# A nanobody on the surface of a YpoC-like protein

The target is a YpoC-like domain-containing protein from Aeribacillus. The surface covered by the nanobody combines hydrophobic side chains from several helices with loops from the N-terminal region and the middle of the chain. Charged side chains and exposed backbone groups offer polar partners.

Target sequence: MFHLPEQFQNTAFFDEESVYLHPTDFFYYDLQYLAGMVDTRPWEASEQFLPKLFKQWKEIQTEIQRTITKPFKTDRQNMMTGICLYIQLLYWLNEKPVHSLHLDEIKKLDIAPVNIEDRLTFILKKPTQYHAYIQLNELFTETEKLFYKHQAIKKAKQKGASKNSG

Starting nanobody: QVQLVESGGGVVQPGRSLRLSCAASGFTYILGESGWYRQAPGKQRELVASIIIAIGDTNYADSVKGRFTISRDNSKNTMYLQMNSLKPEDTAVYYCAKEYFTSRSSYIYWGQGTQVTVSS

Predicted complex (target, then binder):
Amino acid sequence: MFHLPEQFQNTAFFDEESVYLHPTDFFYYDLQYLAGMVDTRPWEASEQFLPKLFKQWKEIQTEIQRTITKPFKTDRQNMMTGICLYIQLLYWLNEKPVHSLHLDEIKKLDIAPVNIEDRLTFILKKPTQYHAYIQLNELFTETEKLFYKHQAIKKAKQKGASKNSG
Amino acid sequence: QVQLVESGGGVVQPGRSLRLSCAASGFTYILGESGWYRQAPGKQRELVASIIIAIGDTNYADSVKGRFTISRDNSKNTMYLQMNSLKPEDTAVYYCAKEYFTSRSSYIYWGQGTQVTVSS
């Protein structure tokens, strides 16, 4: 039985009849790590795990586009799913587990798109507005670029360090 | 298990104030709306006030605007409803509710309710 730290405890078992957290649930690794239960730390192996999150976004994005209603409203569940995924992505990019969903903590992250606090505030205020979806997609795109830029810098430093030590 | 515990209800005279509290263990991961609903006898449950915990943005039913204030205390994972200038029409059972999201669905968790009675 998984026991969450006090600040992470919830009654939302996956689908309400579940008595355990599933690996596809948001913040699965983060919650288990903070509870002292799991050794897997995706934020420490970002090149392995972050591409999986970008793939998940494409699947969510397809579902959002499929469910747009007129006058151009997005499905709230799918948007909130995308926002949770984005926050997880942003923390993991910064090599940190998700420990807070409050924007006053998120704005402290070093690697983030410009104006992240204002942009997430805009999205969270009215997530079913089409422009909230556009903004969320822009955040994913910009963060993906930041991720690969950081990976390229890391690889260049590793090659330089190997040659210098040799 | 996570529990929502309301407190602060009671019997008061018109024009007085009450402060409701909703404490939750482990609800730091709430991105959606949380809030207070009420249900008077024979009526449907209705939204009173809501807040997006992550950003502190609030919304109110017209019937309580200017009289009620919803707020949060991030350090204690507690949500409050300050009810000023109470009227007999505010008499109801008040429920706190919190929205939680998984990768597959969302859930609304309800407290057990606290009675507010406004009468002379």

All structures and binding outcomes described here come from computation, not experiment. Residues are numbered sequentially along each chain, without an antibody numbering scheme.

In the starting model, the binder's CDR1 loop sets Y29 and L31 against hydrophobic surface. CDR2 meets target H102, L103 and the helix carrying L124 and K125, while CDR3 reaches target R76, Q77 and the N-terminal loops. Each variant is built on and compared with the baseline, meaning the best design so far.

## The hydrophobic contacts of CDR1 and CDR2

Computed against the baseline, Y29S+A54V+S105G is negative for binding. Binder Y29 normally lies against target F27, L31, V98 and L101, and serine is too small to cover that patch. Binder A54 and S105 form hydrogen bonds through their backbones, which the replacements could in principle keep. Lost packing at position 29 is therefore a reasonable suspect, but the mutations come together and the variant cannot be placed reliably on the target.

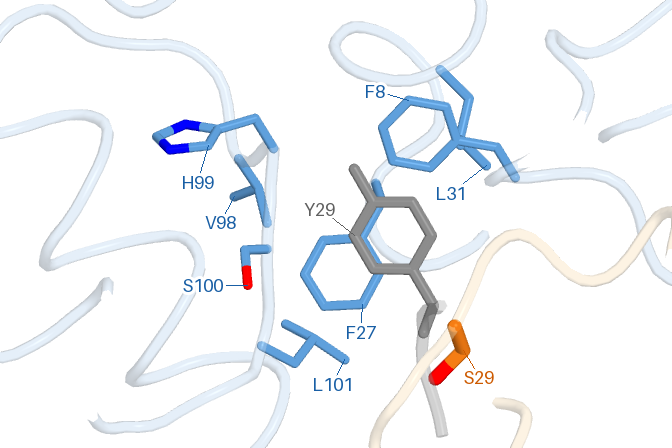
Y29S is laid onto the earlier pose near target F27, L31, V98 and L101, with the old side chain gray, the new one orange and target residues blue. Dashes in these pictures mark polar contacts in a single prediction; the text goes by what most predictions agree on, which may be fewer bonds.

G26A+I55E+Y109F in the binder greatly weakens predicted binding. In the baseline, G26 only grazes the target, Y109 rests on target A12, and I55 nestles among target L103, T121, L124 and K125. Burying a glutamate there could be costly, even beside a lysine. No dependable pose emerges, however, and the other mutations may share the blame.

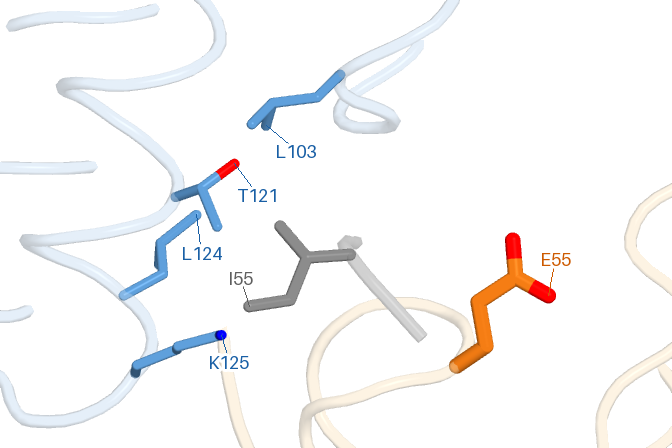
I55E is overlaid on the earlier pose among target L103, T121, L124 and K125.

Here I52D is examined, and modelled binding is sharply diminished. Binder I52 only brushes target L124 and K125, so its direct contacts do not explain so large a loss, and the variant's placement is uncertain. One possibility is that isoleucine supports the shape of CDR2 in a way that a charged aspartate cannot.

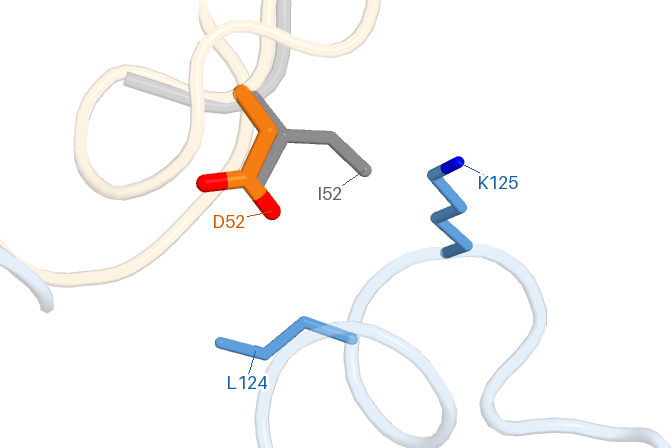
I52D is laid onto the earlier pose beside target L124 and K125.

For the I55V variant, the interface is predicted to bind worse. Valine keeps the branched, hydrophobic character of isoleucine but is one carbon smaller. Its contacts cannot be assigned with confidence, though the result suggests that the site formed by target L103, T121, L124 and K125 needs the longer side chain to fill it.

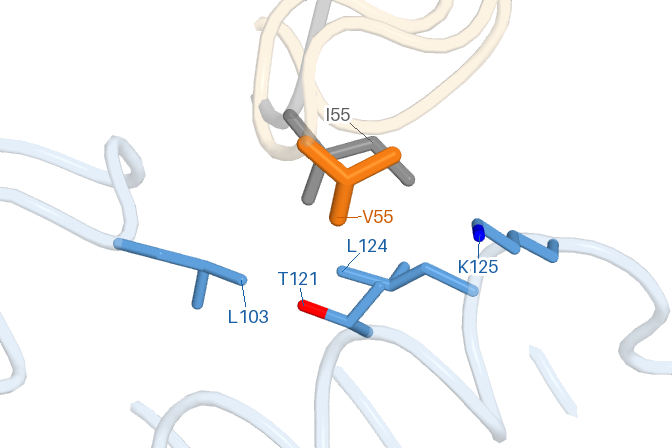
I55V is shown with target L103, T121, L124 and K125.

Relative to the baseline, Y29Q+I52Y+E99K is computed to be strongly negative for binding. It puts a polar amide at the hydrophobic patch around target V98, adds a bulky ring to CDR2, and reverses the charge of binder E99, which forms a salt bridge with target R76. Any of these could hurt, and there is no trustworthy pose to help separate them.

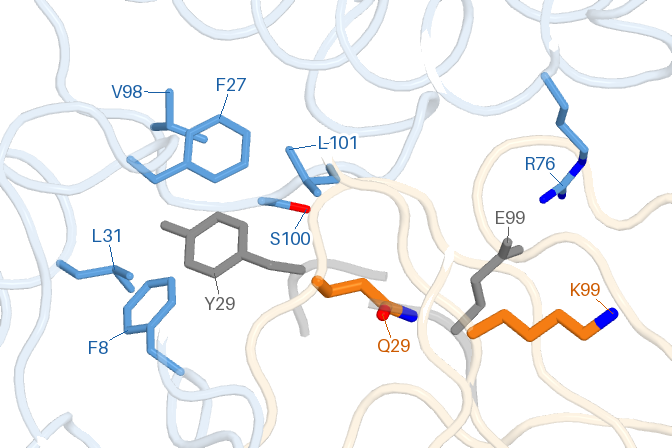
Y29Q and E99K are overlaid on the earlier pose with target F27, L31, R76, V98 and L101.

## Around the target's N-terminal region and the L124 helix

The binder's CDR3 mutation Y107P weakens predicted binding. The tyrosine leans on target D15, while the proline variant has no well-defined placement. Proline both removes the aromatic ring and restricts the backbone, so the cost could come from lost packing or an altered loop.

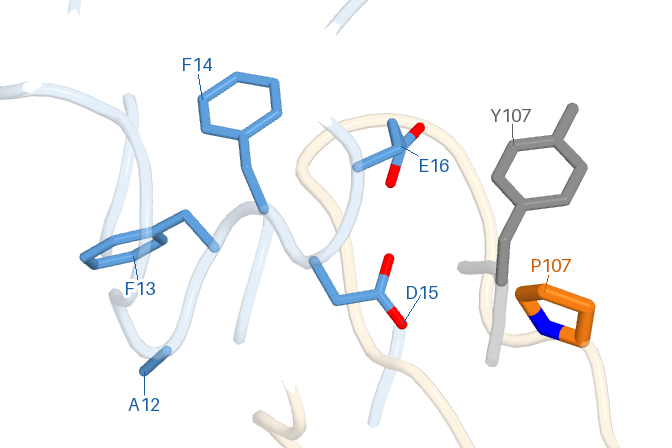
Y107P appears beside the target loop from A12 to E16.

With T28S, modelled binding is essentially unaffected. Binder T28 touches target Q7, whereas serine holds no lasting contact. The pose shifts and binder F27 picks up target L31, which may offset the loss. The baseline keeps its threonine.

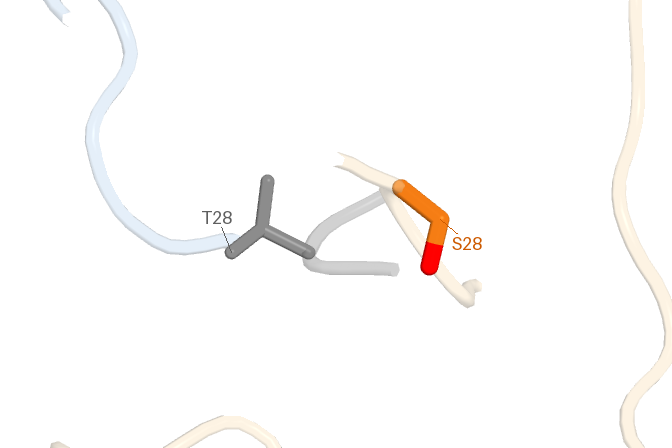
T28S is shown with the old binder laid onto the new pose and no target residue close enough to draw.

The R104F variant is expected to bind worse. Binder R104 makes only glancing contact with target H22 and Q77, and the phenylalanine variant cannot be positioned with confidence. The swap replaces a flexible, charged side chain with a hydrophobic ring, but the contacts leave the loss unexplained.

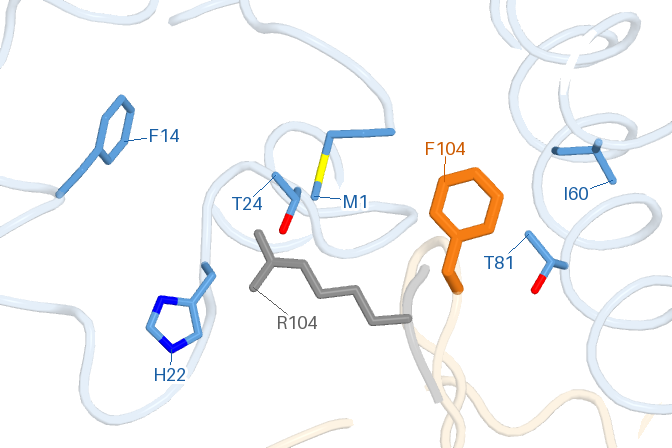
R104F is drawn with target residues including F14, H22, T24 and T81.

The computed effect of I52L on binding is negative. Leucine matches isoleucine in size but branches one carbon farther from the backbone. The original contact with target L124 and K125 is marginal and the new pose unreliable, so a need for isoleucine's particular shape is plausible but remains an inference.

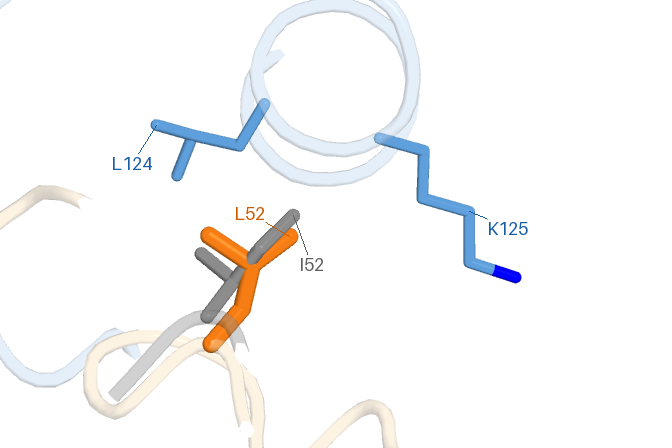
I52L is shown next to target L124 and K125.

I52Y, now alone in the binder, greatly weakens predicted binding and leaves no credible pose. A large ring may not fit where isoleucine skims target L124 and K125. This mutation could by itself account for the result of Y29Q+I52Y+E99K, so that variant says little about positions 29 and 99.

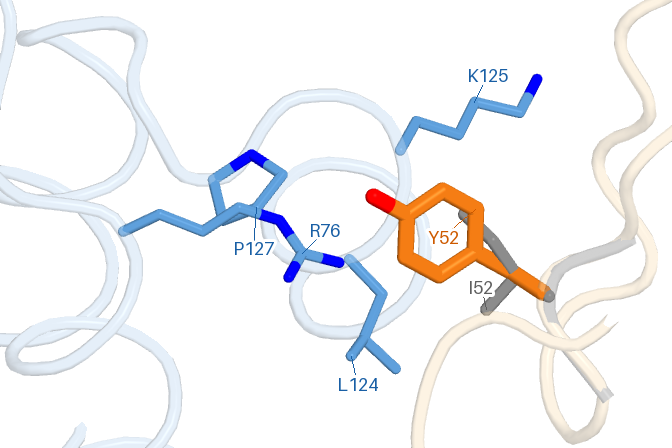
I52Y is laid onto the earlier pose with target R76, L124, K125 and P127.

Here S103V is examined, and predicted binding stays about the same. Binder S103 hydrogen-bonds to the backbone of target T24 and touches target F26. Valine gives up that bond but lies against both D25 and F26. As the pose shifts, binder F27 meets target L31 and binder R72 hydrogen-bonds to target H102. These changes seem to balance, and the starting design remains the baseline.

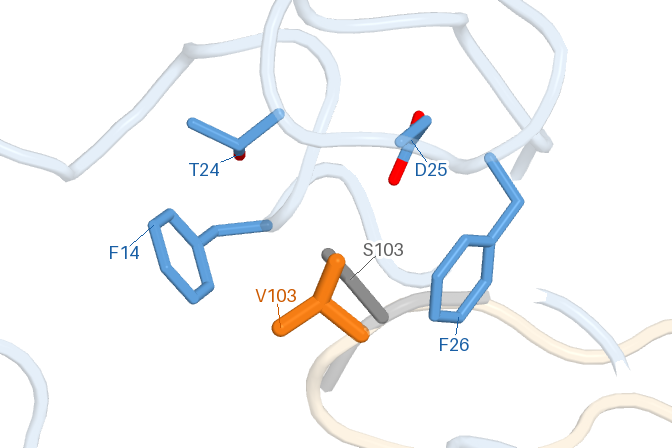
S103V is shown with target F14, T24, D25 and F26.

## The V98 patch and the loops around target H102 and D25

For the Y29L variant, the interface is predicted to bind far better. Leucine keeps the packing against target F27, L31, V98 and L101 while losing tyrosine's hydrogen bond to the V98 backbone. The pose adjusts, bringing binder F27 onto target L34 and binder Y109 onto target F14.

The patch appears to value a compact hydrophobic fit above that hydrogen bond. This reading is also compatible with the losses in the combined variants that put serine or glutamine here. Y29L enters the baseline.

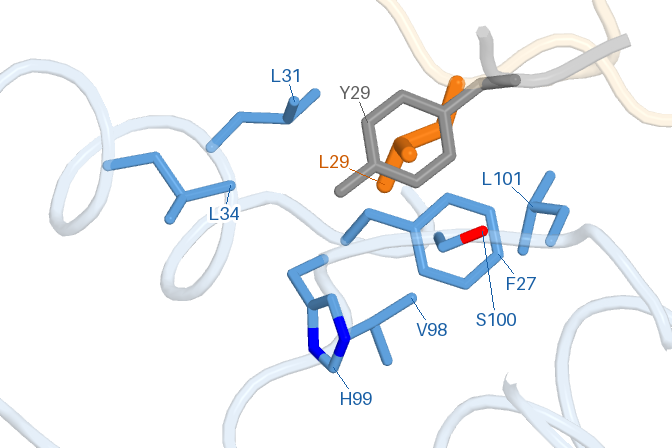
Y29L is shown among target F27, L31, L34 and V98 through L101.

Computed against this new baseline, N59D is flat for binding. Neither asparagine nor aspartate keeps a steady hold on the target, so the added charge has no evident partner. Elsewhere, binder T102 gains contact with target D25 while binder Y109 leaves target F14. The mutation is not retained.

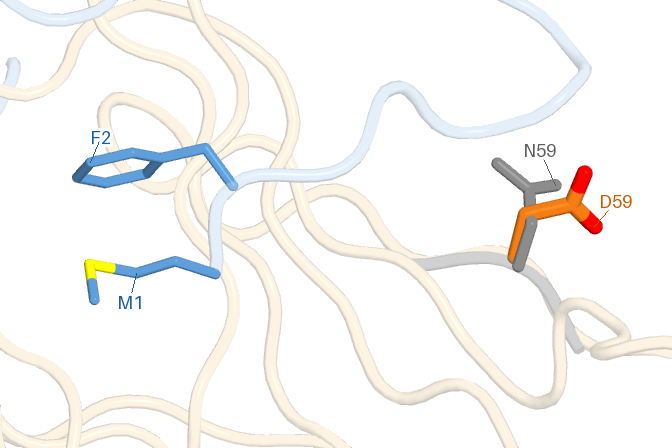
N59D is drawn with target M1 and F2.

Spanning all three binder CDRs, E33D+G56D+S103P strengthens predicted binding. Where E33 hardly engages target R76, the shorter D33 forms a salt bridge with it and touches target F2. D56 hydrogen-bonds to target H102, where glycine has no stable contact. P103 extends the packing at its position from target F26 to D25, and may also stiffen CDR3.

Binder L29, I53 and F101 gain contacts with target H99, H102 and R76, respectively, while binder F27 loses target L34. Each mutation has a plausible benefit, but none is isolated. All three join the baseline.

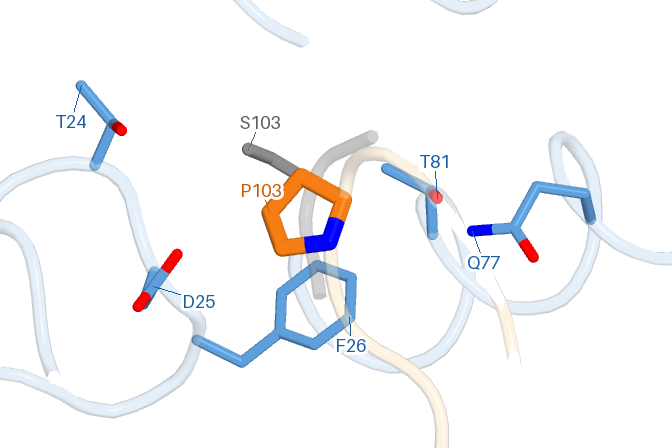
S103P is shown with target T24, D25, F26, Q77 and T81.

## The bases of CDR1 and CDR2

Here I52L is examined on the updated baseline, and modelled binding is diminished. Binder I52 now rests against target K125, whereas leucine contacts L124 in a shifted pose. Binder D57 loses its salt bridge to K125, and binder F101 leaves target R76. New contacts from binder L31 to target I87 and binder T102 to target D25 apparently do not compensate. Isoleucine may help align its neighbours, which would fit the losses with aspartate and tyrosine too.

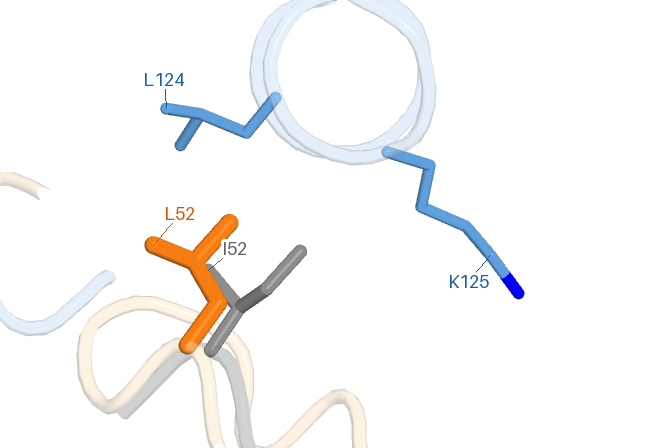
I52L is drawn beside target L124 and K125.

For the D33Y variant, the interface is expected to bind about as well as before. The salt bridge to target R76 and the contact with F2 give way to packing against target L4, P5, F8 and R76. The pose moves, with binder F27 and L31 gaining contacts as binder L29 and F101 lose some. Broad aromatic contact seems to substitute for the charge pair, and the baseline keeps D33.

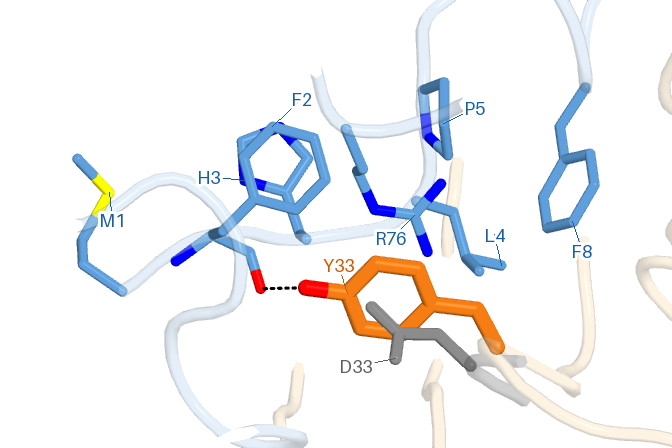
D33Y is shown with target M1 through P5, F8 and R76.

Against the baseline, S34M is computed to be positive for binding. Serine only grazes target F2, and methionine has no persistent target contact, so direct packing does not explain the gain. The pose shifts, bringing binder T28 onto target L31 and binder L29 onto target L34, while binder I53 and R72 lose contacts with target H102. Methionine may act within the nanobody to change how CDR1 sits. S34M is carried forward.

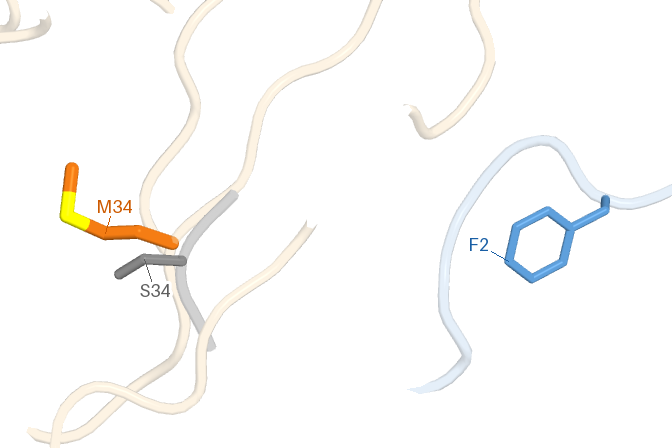
S34M is shown with target F2.

D33L in the binder's CDR1 greatly weakens predicted binding. It removes the salt bridge to target R76, and no reliable pose remains. Since tyrosine is tolerated here, albeit before S34M, a negative charge may not be essential. A likelier reading is that arginine accepts a carboxylate or an aromatic ring as a neighbour, and leucine offers neither.

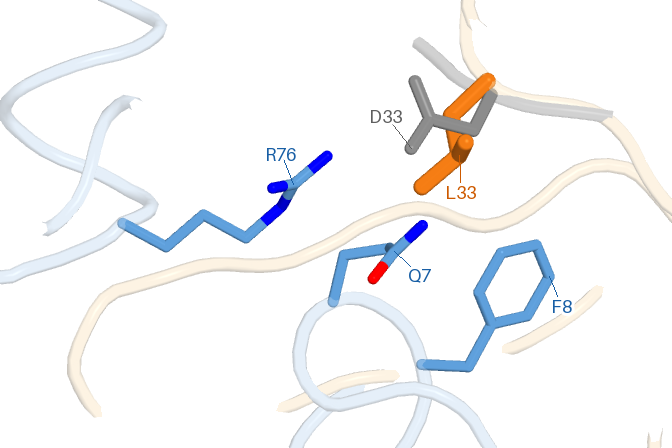
D33L is overlaid on the earlier pose near target Q7, F8 and R76.

## The interface as a whole

The best design is Y29L+E33D+S34M+G56D+S103P. It is predicted to bind far better than the starting nanobody, and its interface is modelled with confidence.

Final nanobody: QVQLVESGGGVVQPGRSLRLSCAASGFTLILGDMGWYRQAPGKQRELVASIIIAIDDTNYADSVKGRFTISRDNSKNTMYLQMNSLKPEDTAVYYCAKEYFTPRSSYIYWGQGTQVTVSS

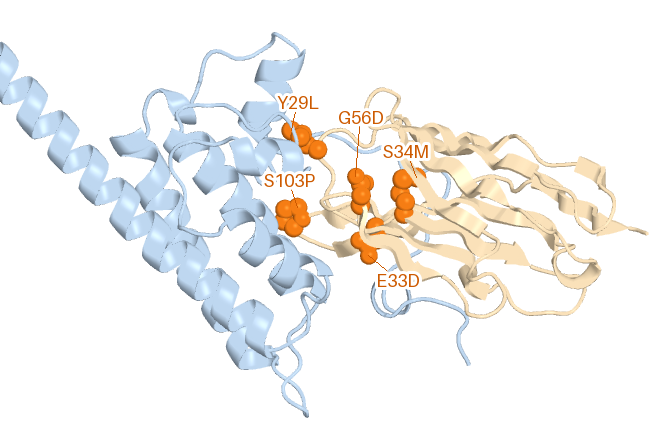
The whole final complex has the target in pale blue, the binder in pale orange and the side chains that differ from the start as orange spheres.

The predictions favor closely fitted aliphatic side chains on the target's hydrophobic patches. Binder L29 covers the region around target F27, V98 and L101, binder L31 lies against target M80, I83 and C84, and binder I55 fills the site between target L103 and the L124 helix. Isoleucine is preferred at binder position 52 and methionine over serine at 34, perhaps for the way they support the loops.

Around this core, the models favor acidic binder residues facing basic or polar target residues: D33 and E99 with R76, D57 with K125, and D56 with H102. Binder R104 pairs with target D25, and binder P103 rests on target D25 and F26. Backbone hydrogen bonds tie binder A54 to target L103, and binder T102 and S106 to target Q77. Framework residues Y37, L47 and W110 cover the target's N-terminal region, although no variant tests them.

The predictions argue against shortening binder I55, replacing I52 even with its isomer, or placing leucine at 33, phenylalanine at 104 or proline at 107. Polar residues at 29 and 55 also look unfavorable, though that evidence comes only from combined mutations. Above all, they favor hydrophobic side chains matched in shape as well as size, with complementary partners for target R76 and K125.